# Reshaping a minibinder's interface with a DUF3224 protein

The target, a DUF3224 domain-containing protein from Chloroflexota: MGQQVIEGEFHINDWKESTLAELGPEGAKLTEARVTQQFGGGLKGEGSVTWGMCYTSPKSARFVGMQRFTGVLGALKGGFVLETEGEFDGTVAKGYWSIVPGSGTGELEGIEGEGQFEAPQGPKATYRLEYALERTTANR

The starting design, a 74-residue helical minibinder: FERAKEAVVRAAREIKEANPGDMVLQIALSGLITLIKQAKSREQIRRALEDMRDSAAPKQREIGEALLELLRQQ

Co-folded model of the target and the binder:
């Protein structure tokens, strides 16, 4: 058994965005979005990320960034970093996560995994994370 | 014309700030605001707002309709 699965939701607490460059007259641009989140479900705690955003039109964007989580996974306290890549298609935002190896802290030291999230219009995004944690899996 | 543009941009920003938890609205309104600020005519603003009004997302449709009405009042 190499991986376990958790699910839950998060919502955004704050979104601060600055334009780095306009790429043309049809609304294309590069921005930097500083975002904080509150996690619930299998992850409980706080997240933060600076997403580099590339809008190719007002209705299409891609974003990437390193997202820090701090809190509790199940009963285990600590944190880790998620490498995020995502897209916005005009009505839904979706993202894919990879846990950065070596980023785990506290009881989450050694965590590895991957997951995804989906944010339709509305107050919450849902997520699913598949993870492995060698420090605890062998010990039952 | 500039007054109309400024009024629509201000209203869109206020809606964005009123919905901090809605990721889709944050992104969609960010894109809309930039397009409107780049507009050189009332018709370009109207087309951008009509595109939002015709969105598959219900809240975006409501916002597009409201901003089109604001534009008419300017």
């Amino acid at each position: 058994m190499g991986q376990q699965v958790i699910e839950g939701e998060f919502h955004i607490n704050d979104w601060k965005e600055s334009t780095l460059a306009e790429l043309g007259p049809e609304g294309a641009k590069l921005t930097e979005a500083r975002v904080t989140q509150q996690f619930g479900g299998g992850l409980k705690g706080e997240g933060s990320v600076t997403w580099g955003m590339c809008y190719t039109s007002p209705k299409s964007a891609r974003f990437v960034g390193m997202q820090r989580f701090t809190g509790v996974l199940g009963a285990l306290k600590g944190g880790f970093v998620l490498e995020t890549e995502g897209e916005f298609d005009g009505t839904v935002a979706k993202g894919y996560w990879s846990i950065v190896p070596g980023s785990g802290t506290g009881e989450l030291e050694g965590i590895e995994g991957e997951g995804q999230f989906e944010a339709p219009q509305g107050p919450k995004a849902t997520y699913r994370l598949e993870y492995a944690l060698e420090r605890t899996t062998a010990n039952r | 014309f500039e007054r109309a543009k400024e009024a629509v941009v201000r209203a869109a920003r206020e809606i964005k700030e009123a919905n901090p938890g809605d990721m889709v609205l944050q992104i969609a309104l960010s894109g809309l605001i930039t397009l409107i600020k780049q507009a050189k005519s009332r018709e370009q603003i109207r087309r951008a707002l009509e595109d939002m009004r015709d969105s598959a997302a219900p809240k975006q449709r409501e916002i597009g309709e409201a901003l089109l009405e604001l534009l008419r009042q300017q």

The site lay across the target's β-strands and adjoining loops. From the binder's second helix, Met23, Val24 and Ile27 met a hydrophobic surface that included target Trp15, Trp51, Met53, Phe88 and Phe117. Farther along that helix, Ser30, Thr34 and Gln38 faced a polar region around target Glu17, Glu22 and Lys29.

All structures and outcomes here were computed, not measured, and real binding may differ. Each mutant was built from and compared with the baseline, the best design up to that point.

## L35I + K59R

Binder Leu35, in helix 2, rested against target Glu26 and Pro58, while binder Lys59, in helix 4, lay against target Gln121. With isoleucine and arginine in their places, predicted binding was essentially unchanged, and the starting design remained the baseline. Both new residues kept the same partners, as conservative changes often do, although binder Asp51 no longer packed against target Lys59.

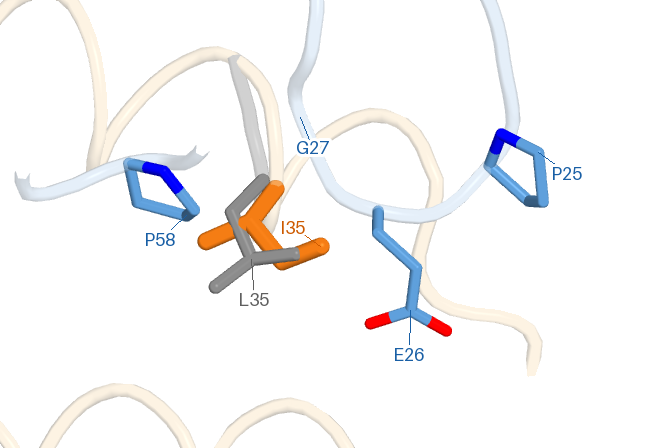
L35I beside target Glu26 and Pro58, with the old side chain in gray, the new one in orange and target residues in blue. Each close-up shows one of several predicted models, with close polar atoms joined by dashes; some don't hold up in repeat predictions, and the text doesn't count them.

## D22Q + S30Y + P58L

The binder's loop residue Asp22 hydrogen-bonded to the backbone of target Gly122, and its Ser30 to target Glu17, Lys29 and Tyr55. Binder Pro58 only grazed target Gln121. This mutant underperformed in silico and was dropped. It could not be placed reliably on the target, so its contacts were unknown. Tyrosine may have been too bulky for the serine's polar niche, but that change was not tested alone.

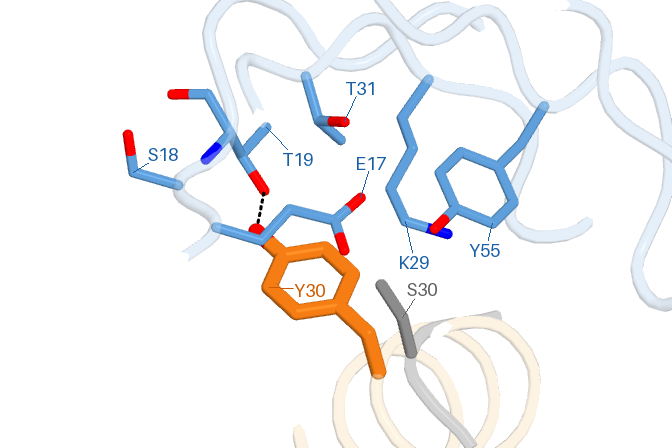
S30Y with target Glu17, Lys29 and Tyr55.

## D22Q + V24T + S30K

Binder Asp22 and Ser30, with those same hydrogen bonds, were changed alongside Val24, which nestled among target Phe88, Thr91, Val92, Pro120 and Gln121. Predicted binding was reduced, and the baseline stood. Again, no trustworthy arrangement of the complex emerged. A lysine near target Lys29, a hydroxyl in place of a valine methyl, or the loss of the aspartate could each have contributed.

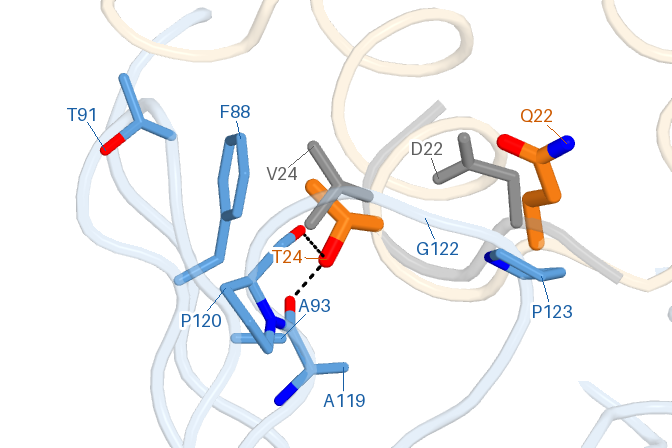
V24T and D22Q near target Phe88, Thr91, Pro120 and Gly122.

## A28L

Ala28, in the binder's second helix, touched target Phe88. The leucine mutant outperformed the starting design in silico and became the baseline.

Leu28 kept the Phe88 contact and also reached target Lys59, suggesting that a longer aliphatic chain covered this aromatic surface more fully. Elsewhere, binder Lys16 gained a salt bridge to target Glu17, and binder Gln60 a hydrogen bond to target Gln121, while binder Val24 lost touch with target Thr91 and Val92.

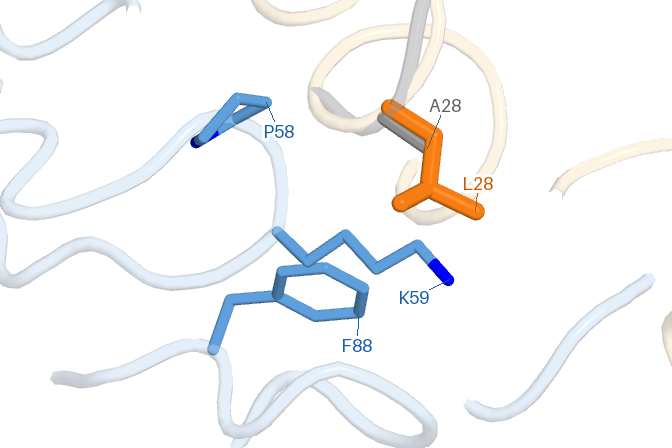
A28L with target Pro58, Lys59 and Phe88.

## F1M + I27M

The binder's Phe1 had no lasting contact with the target, whereas its Ile27 sat centrally against target Trp15, Met53, Tyr55 and Phe88. Methionine at both positions greatly improved predicted binding, and the pair was carried forward.

Met27 gave up Tyr55 but reached target Phe63 and Ala93 while keeping the other partners. Its flexible, unbranched chain probably fitted farther into the hydrophobic pocket. Binder Met1 stayed out of the interface, making I27M the likelier cause, although the changes were not separated.

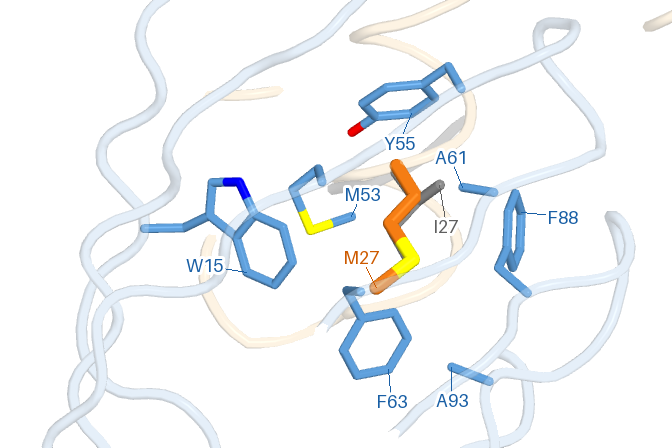
I27M among target Trp15, Met53, Tyr55, Phe63, Phe88 and Ala93.

## P20K + L35A

Pro20, in a binder loop, brushed target Ile12, Asn13 and Trp15, and binder Leu35 still leaned on target Glu26 and Pro58. The mutant performed about as well as the baseline in silico and was not adopted.

Lys20 formed a salt bridge with target Asp14 but also approached the like charge of target Lys16. Ala35 retained only Glu26. Gains and losses may have cancelled, or each may have mattered little.

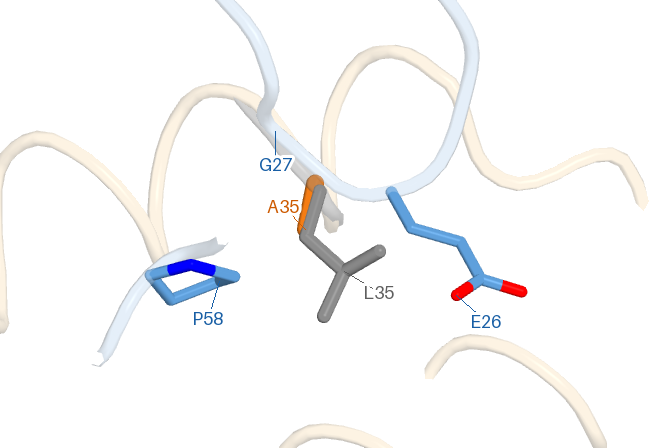
L35A beside target Glu26, Gly27 and Pro58.

## T34I + A57K + K59R

Binder Thr34 lay against target Gly27 and Lys29 and hydrogen-bonded to the latter. The binder's Ala57 now just skimmed target Gln121, on which binder Lys59 rested. Predicted binding was sharply reduced, and the changes were discarded.

Ile34 touched target Glu22, Gly27 and Lys29 but had no hydroxyl for the hydrogen bond. Lys57 and Arg59 made only glancing contacts, and binder Met27 lost target Ala93. Since K59R had been tolerated earlier, the more plausible causes were a nonpolar residue among charged neighbors at position 34 or the added charge at position 57.

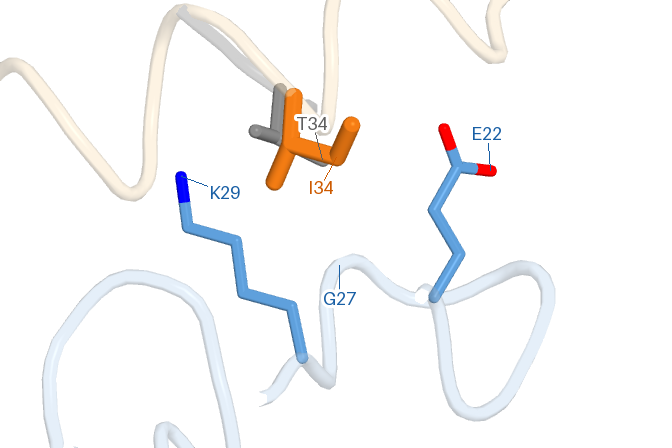
T34I with target Glu22, Gly27 and Lys29.

## P20K + Q74N

Binder Pro20, at the fringe of the site near target Trp15, was changed together with the terminal Gln74, which had no stable target partner. Predicted binding was about the same, so the baseline stayed. Lys20 again paired with target Asp14, and Asn74 remained unengaged. A salt bridge at the rim probably offered little over contact with water.

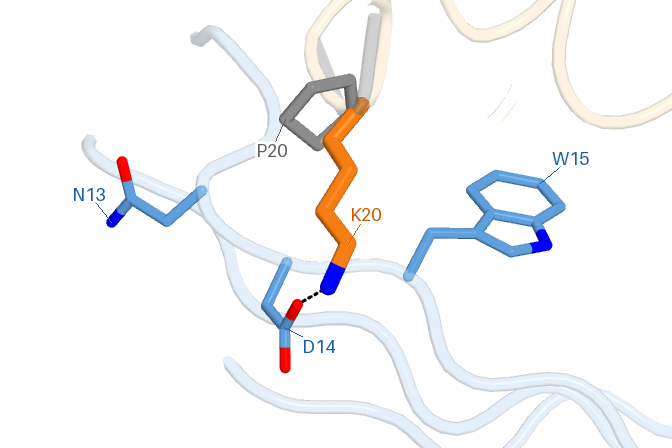
P20K near target Asn13, Asp14 and Trp15.

## M27R

Binder Met27 was surrounded by target Trp15, Met53, Phe63, Phe88 and Ala93. The arginine mutant underperformed severely in silico, and methionine was retained. No dependable bound structure was obtained. Arginine is also long and flexible, but burying its charge among nonpolar residues was probably too costly.

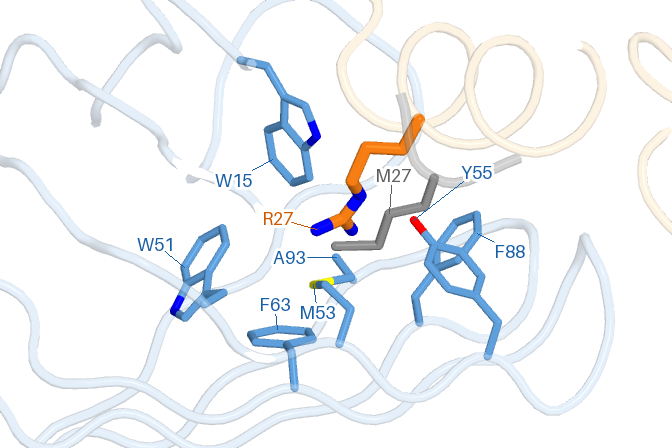
M27R among target Trp15, Met53, Phe63 and Phe88.

## A56P

Ala56, in the loop before the binder's fourth helix, made no persistent contact with the target. Proline left predicted binding effectively unchanged and was not kept. It found no partner either, and the loop apparently accepted its more rigid backbone.

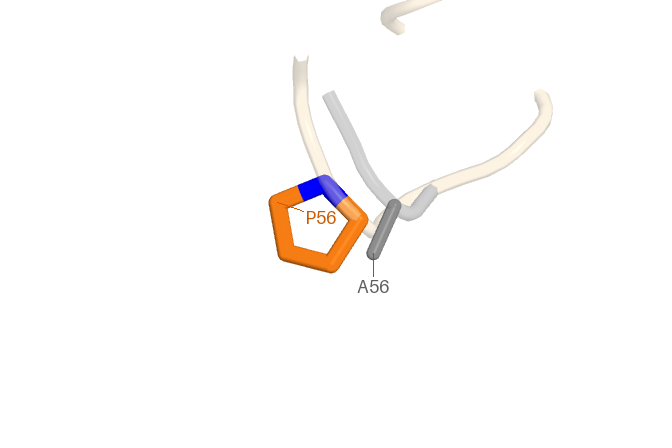
A56P, with no target residue near enough to be drawn.

## L35A + M52L + A57V

Binder Leu35 touched target Glu26 and Pro58, binder Met52 in helix 3 had no regular target contact, and binder Ala57 scarcely reached target Gln121. Together the changes improved predicted binding, giving a new baseline.

Val57 settled against target Thr91 and Gln121, Ala35 kept only Glu26, and Leu52 stayed outside the interface. Binder Gln38 also regained an earlier contact with target Pro25. Because L35A had brought no gain alongside P20K, closer loop packing by valine was a reasonable explanation, though an internal effect of Leu52 could not be excluded.

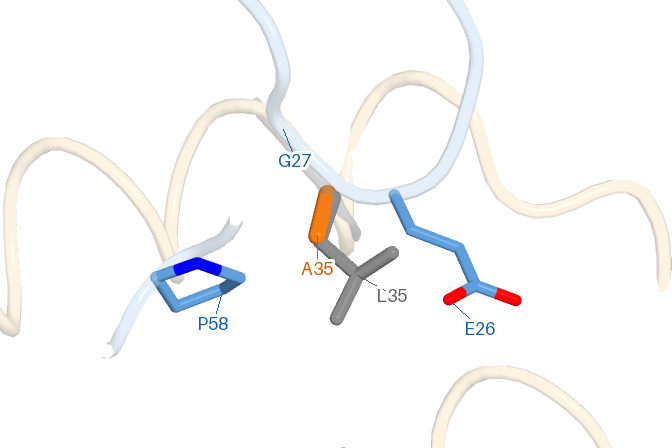
L35A with target Glu26, Gly27 and Pro58.

## D22G + Q38N

These binder residues lay toward opposite ends of helix 2. Asp22 hydrogen-bonded to target Gln121 and Gly122, and Gln38 to target Glu22 and the backbone of Gly24, Glu26 and Gly27. Shortening both reduced predicted binding, and neither change was kept.

Binder Gly22 and Asn38 made only faint contacts, without those hydrogen bonds. The shorter residues presumably could not reach the target's loops, and new salt bridges from binder Lys16 and Lys37 did not compensate.

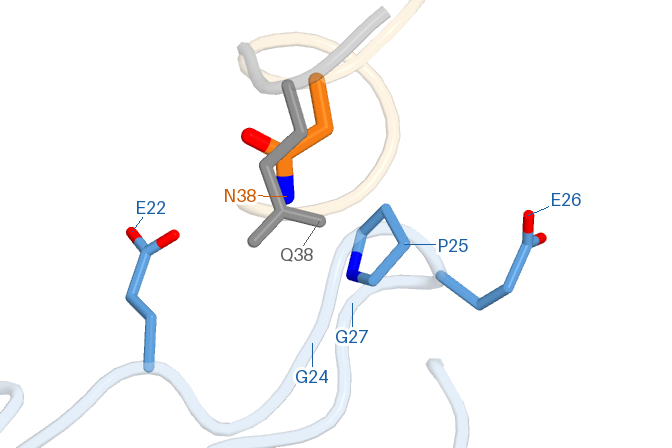
Q38N beside target Glu22 and the loop from Gly24 to Gly27.

## A56P beside Val57

Binder Ala56, now next to a valine, still lacked a steady target partner. The proline mutant roughly matched the baseline in silico, and alanine stayed. Pro56 came lightly against target Thr91, apparently too lightly to matter.

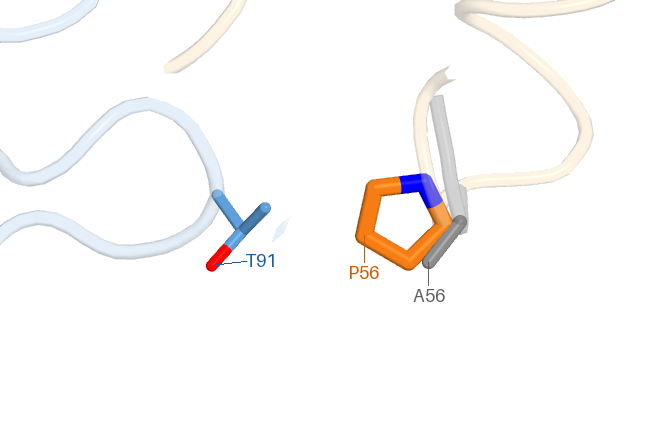
A56P near target Thr91.

## A35T

Binder Ala35 rested on target Glu26. With threonine there, predicted binding was reduced, so the baseline held.

Thr35 kept that contact and even added a hydrogen bond to the backbone of target Gly27, so the contacts did not explain the loss. Size and branching seemed unlikely causes, since leucine and isoleucine had been tolerated in earlier designs. Stripping water from the hydroxyl may have cost more than the bond returned.

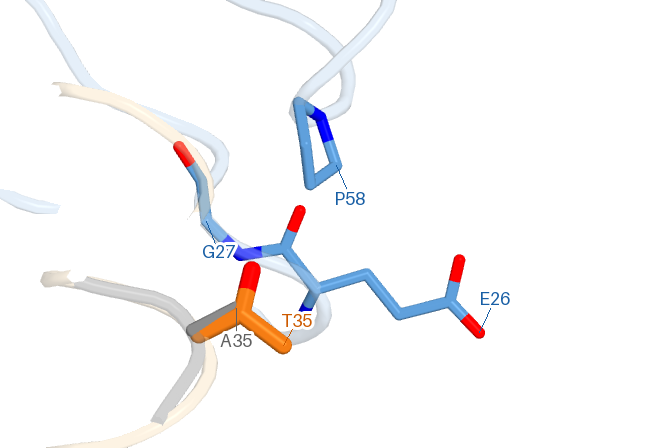
A35T with target Glu26, Gly27 and Pro58.

## M23G

Binder Met23 filled a pocket formed by target Phe10, Ile12, Trp15, Trp51, Ala93, Phe117 and Ala119. Removing its side chain greatly reduced predicted binding, and the mutant was set aside. Its position on the target was uncertain. Glycine would have left the pocket empty and may also have destabilized the start of helix 2.

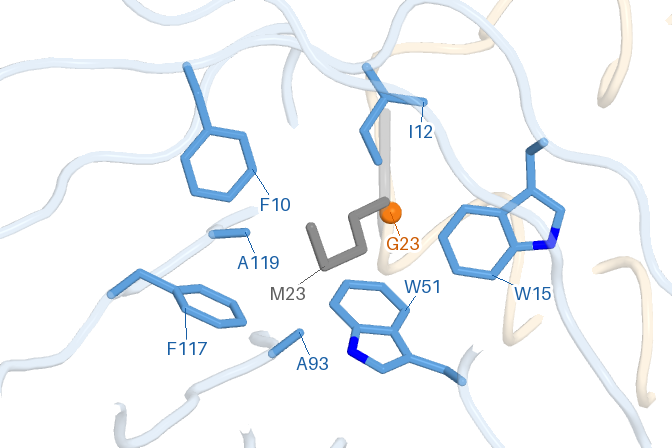
M23G laid onto the earlier design's pose, among target Phe10, Trp15, Trp51 and Phe117.

## L28V + V57L + Q73R

Binder Leu28 now contacted only target Phe88, binder Val57 met target Thr91 and Gln121, and binder Gln73 in helix 4 had no consistent target partner. The mutant underperformed in silico and was not adopted.

Val28 and Leu57 kept the same partners, and Arg73 gained none. However, binder Met23 lost target Phe10, binder Met27 lost target Phe63, and binder Asp22 lost its hydrogen bond to target Gln121. Altered side-chain shapes may have shifted the seating of helix 2, though no single change could be held responsible.

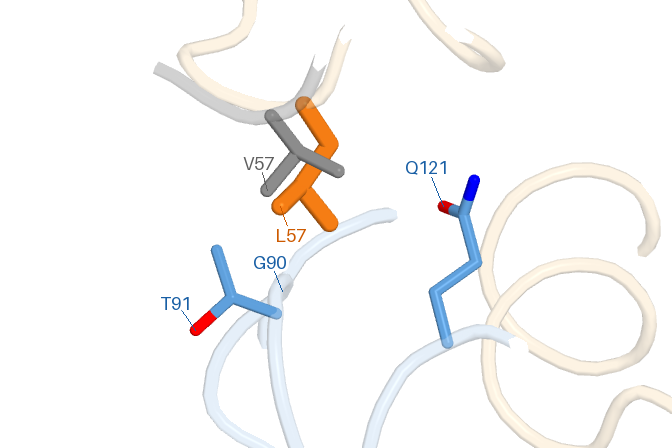
V57L beside target Gly90, Thr91 and Gln121.

## The resulting design and the target's preferences

The best design carried F1M + I27M + A28L + L35A + M52L + A57V. It far outperformed the starting design in silico, and its interface was predicted with confidence.

Its sequence: MERAKEAVVRAAREIKEANPGDMVLQMLLSGLITAIKQAKSREQIRRALEDLRDSAVPKQREIGEALLELLRQQ

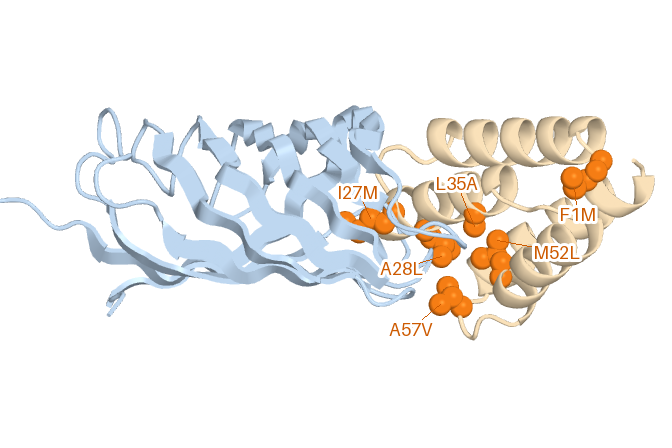
The final complex, with the target in pale blue, the binder in pale orange and the side chains that differ from the start as orange spheres.

The predictions favored a helix with a hydrophobic center: flexible methionines at binder positions 23 and 27 reaching into the target's aromatic pocket, with Val24 and Leu28 against target Phe88. Around it, the preferred designs kept hydrogen bonds from binder Asp22, Ser30, Thr34 and Gln38 and placed valine at position 57, although these positions were only changed in combinations. Binder position 35 accepted nonpolar residues of several sizes, while changes at positions 20 and 56 offered little.

The clearest things to avoid, by these predictions, were a charge at binder position 27, loss of the side chain at 23 and threonine at 35. The combined changes also argued against large residues at 30, a nonpolar residue at 34 and shorter side chains at 22 and 38.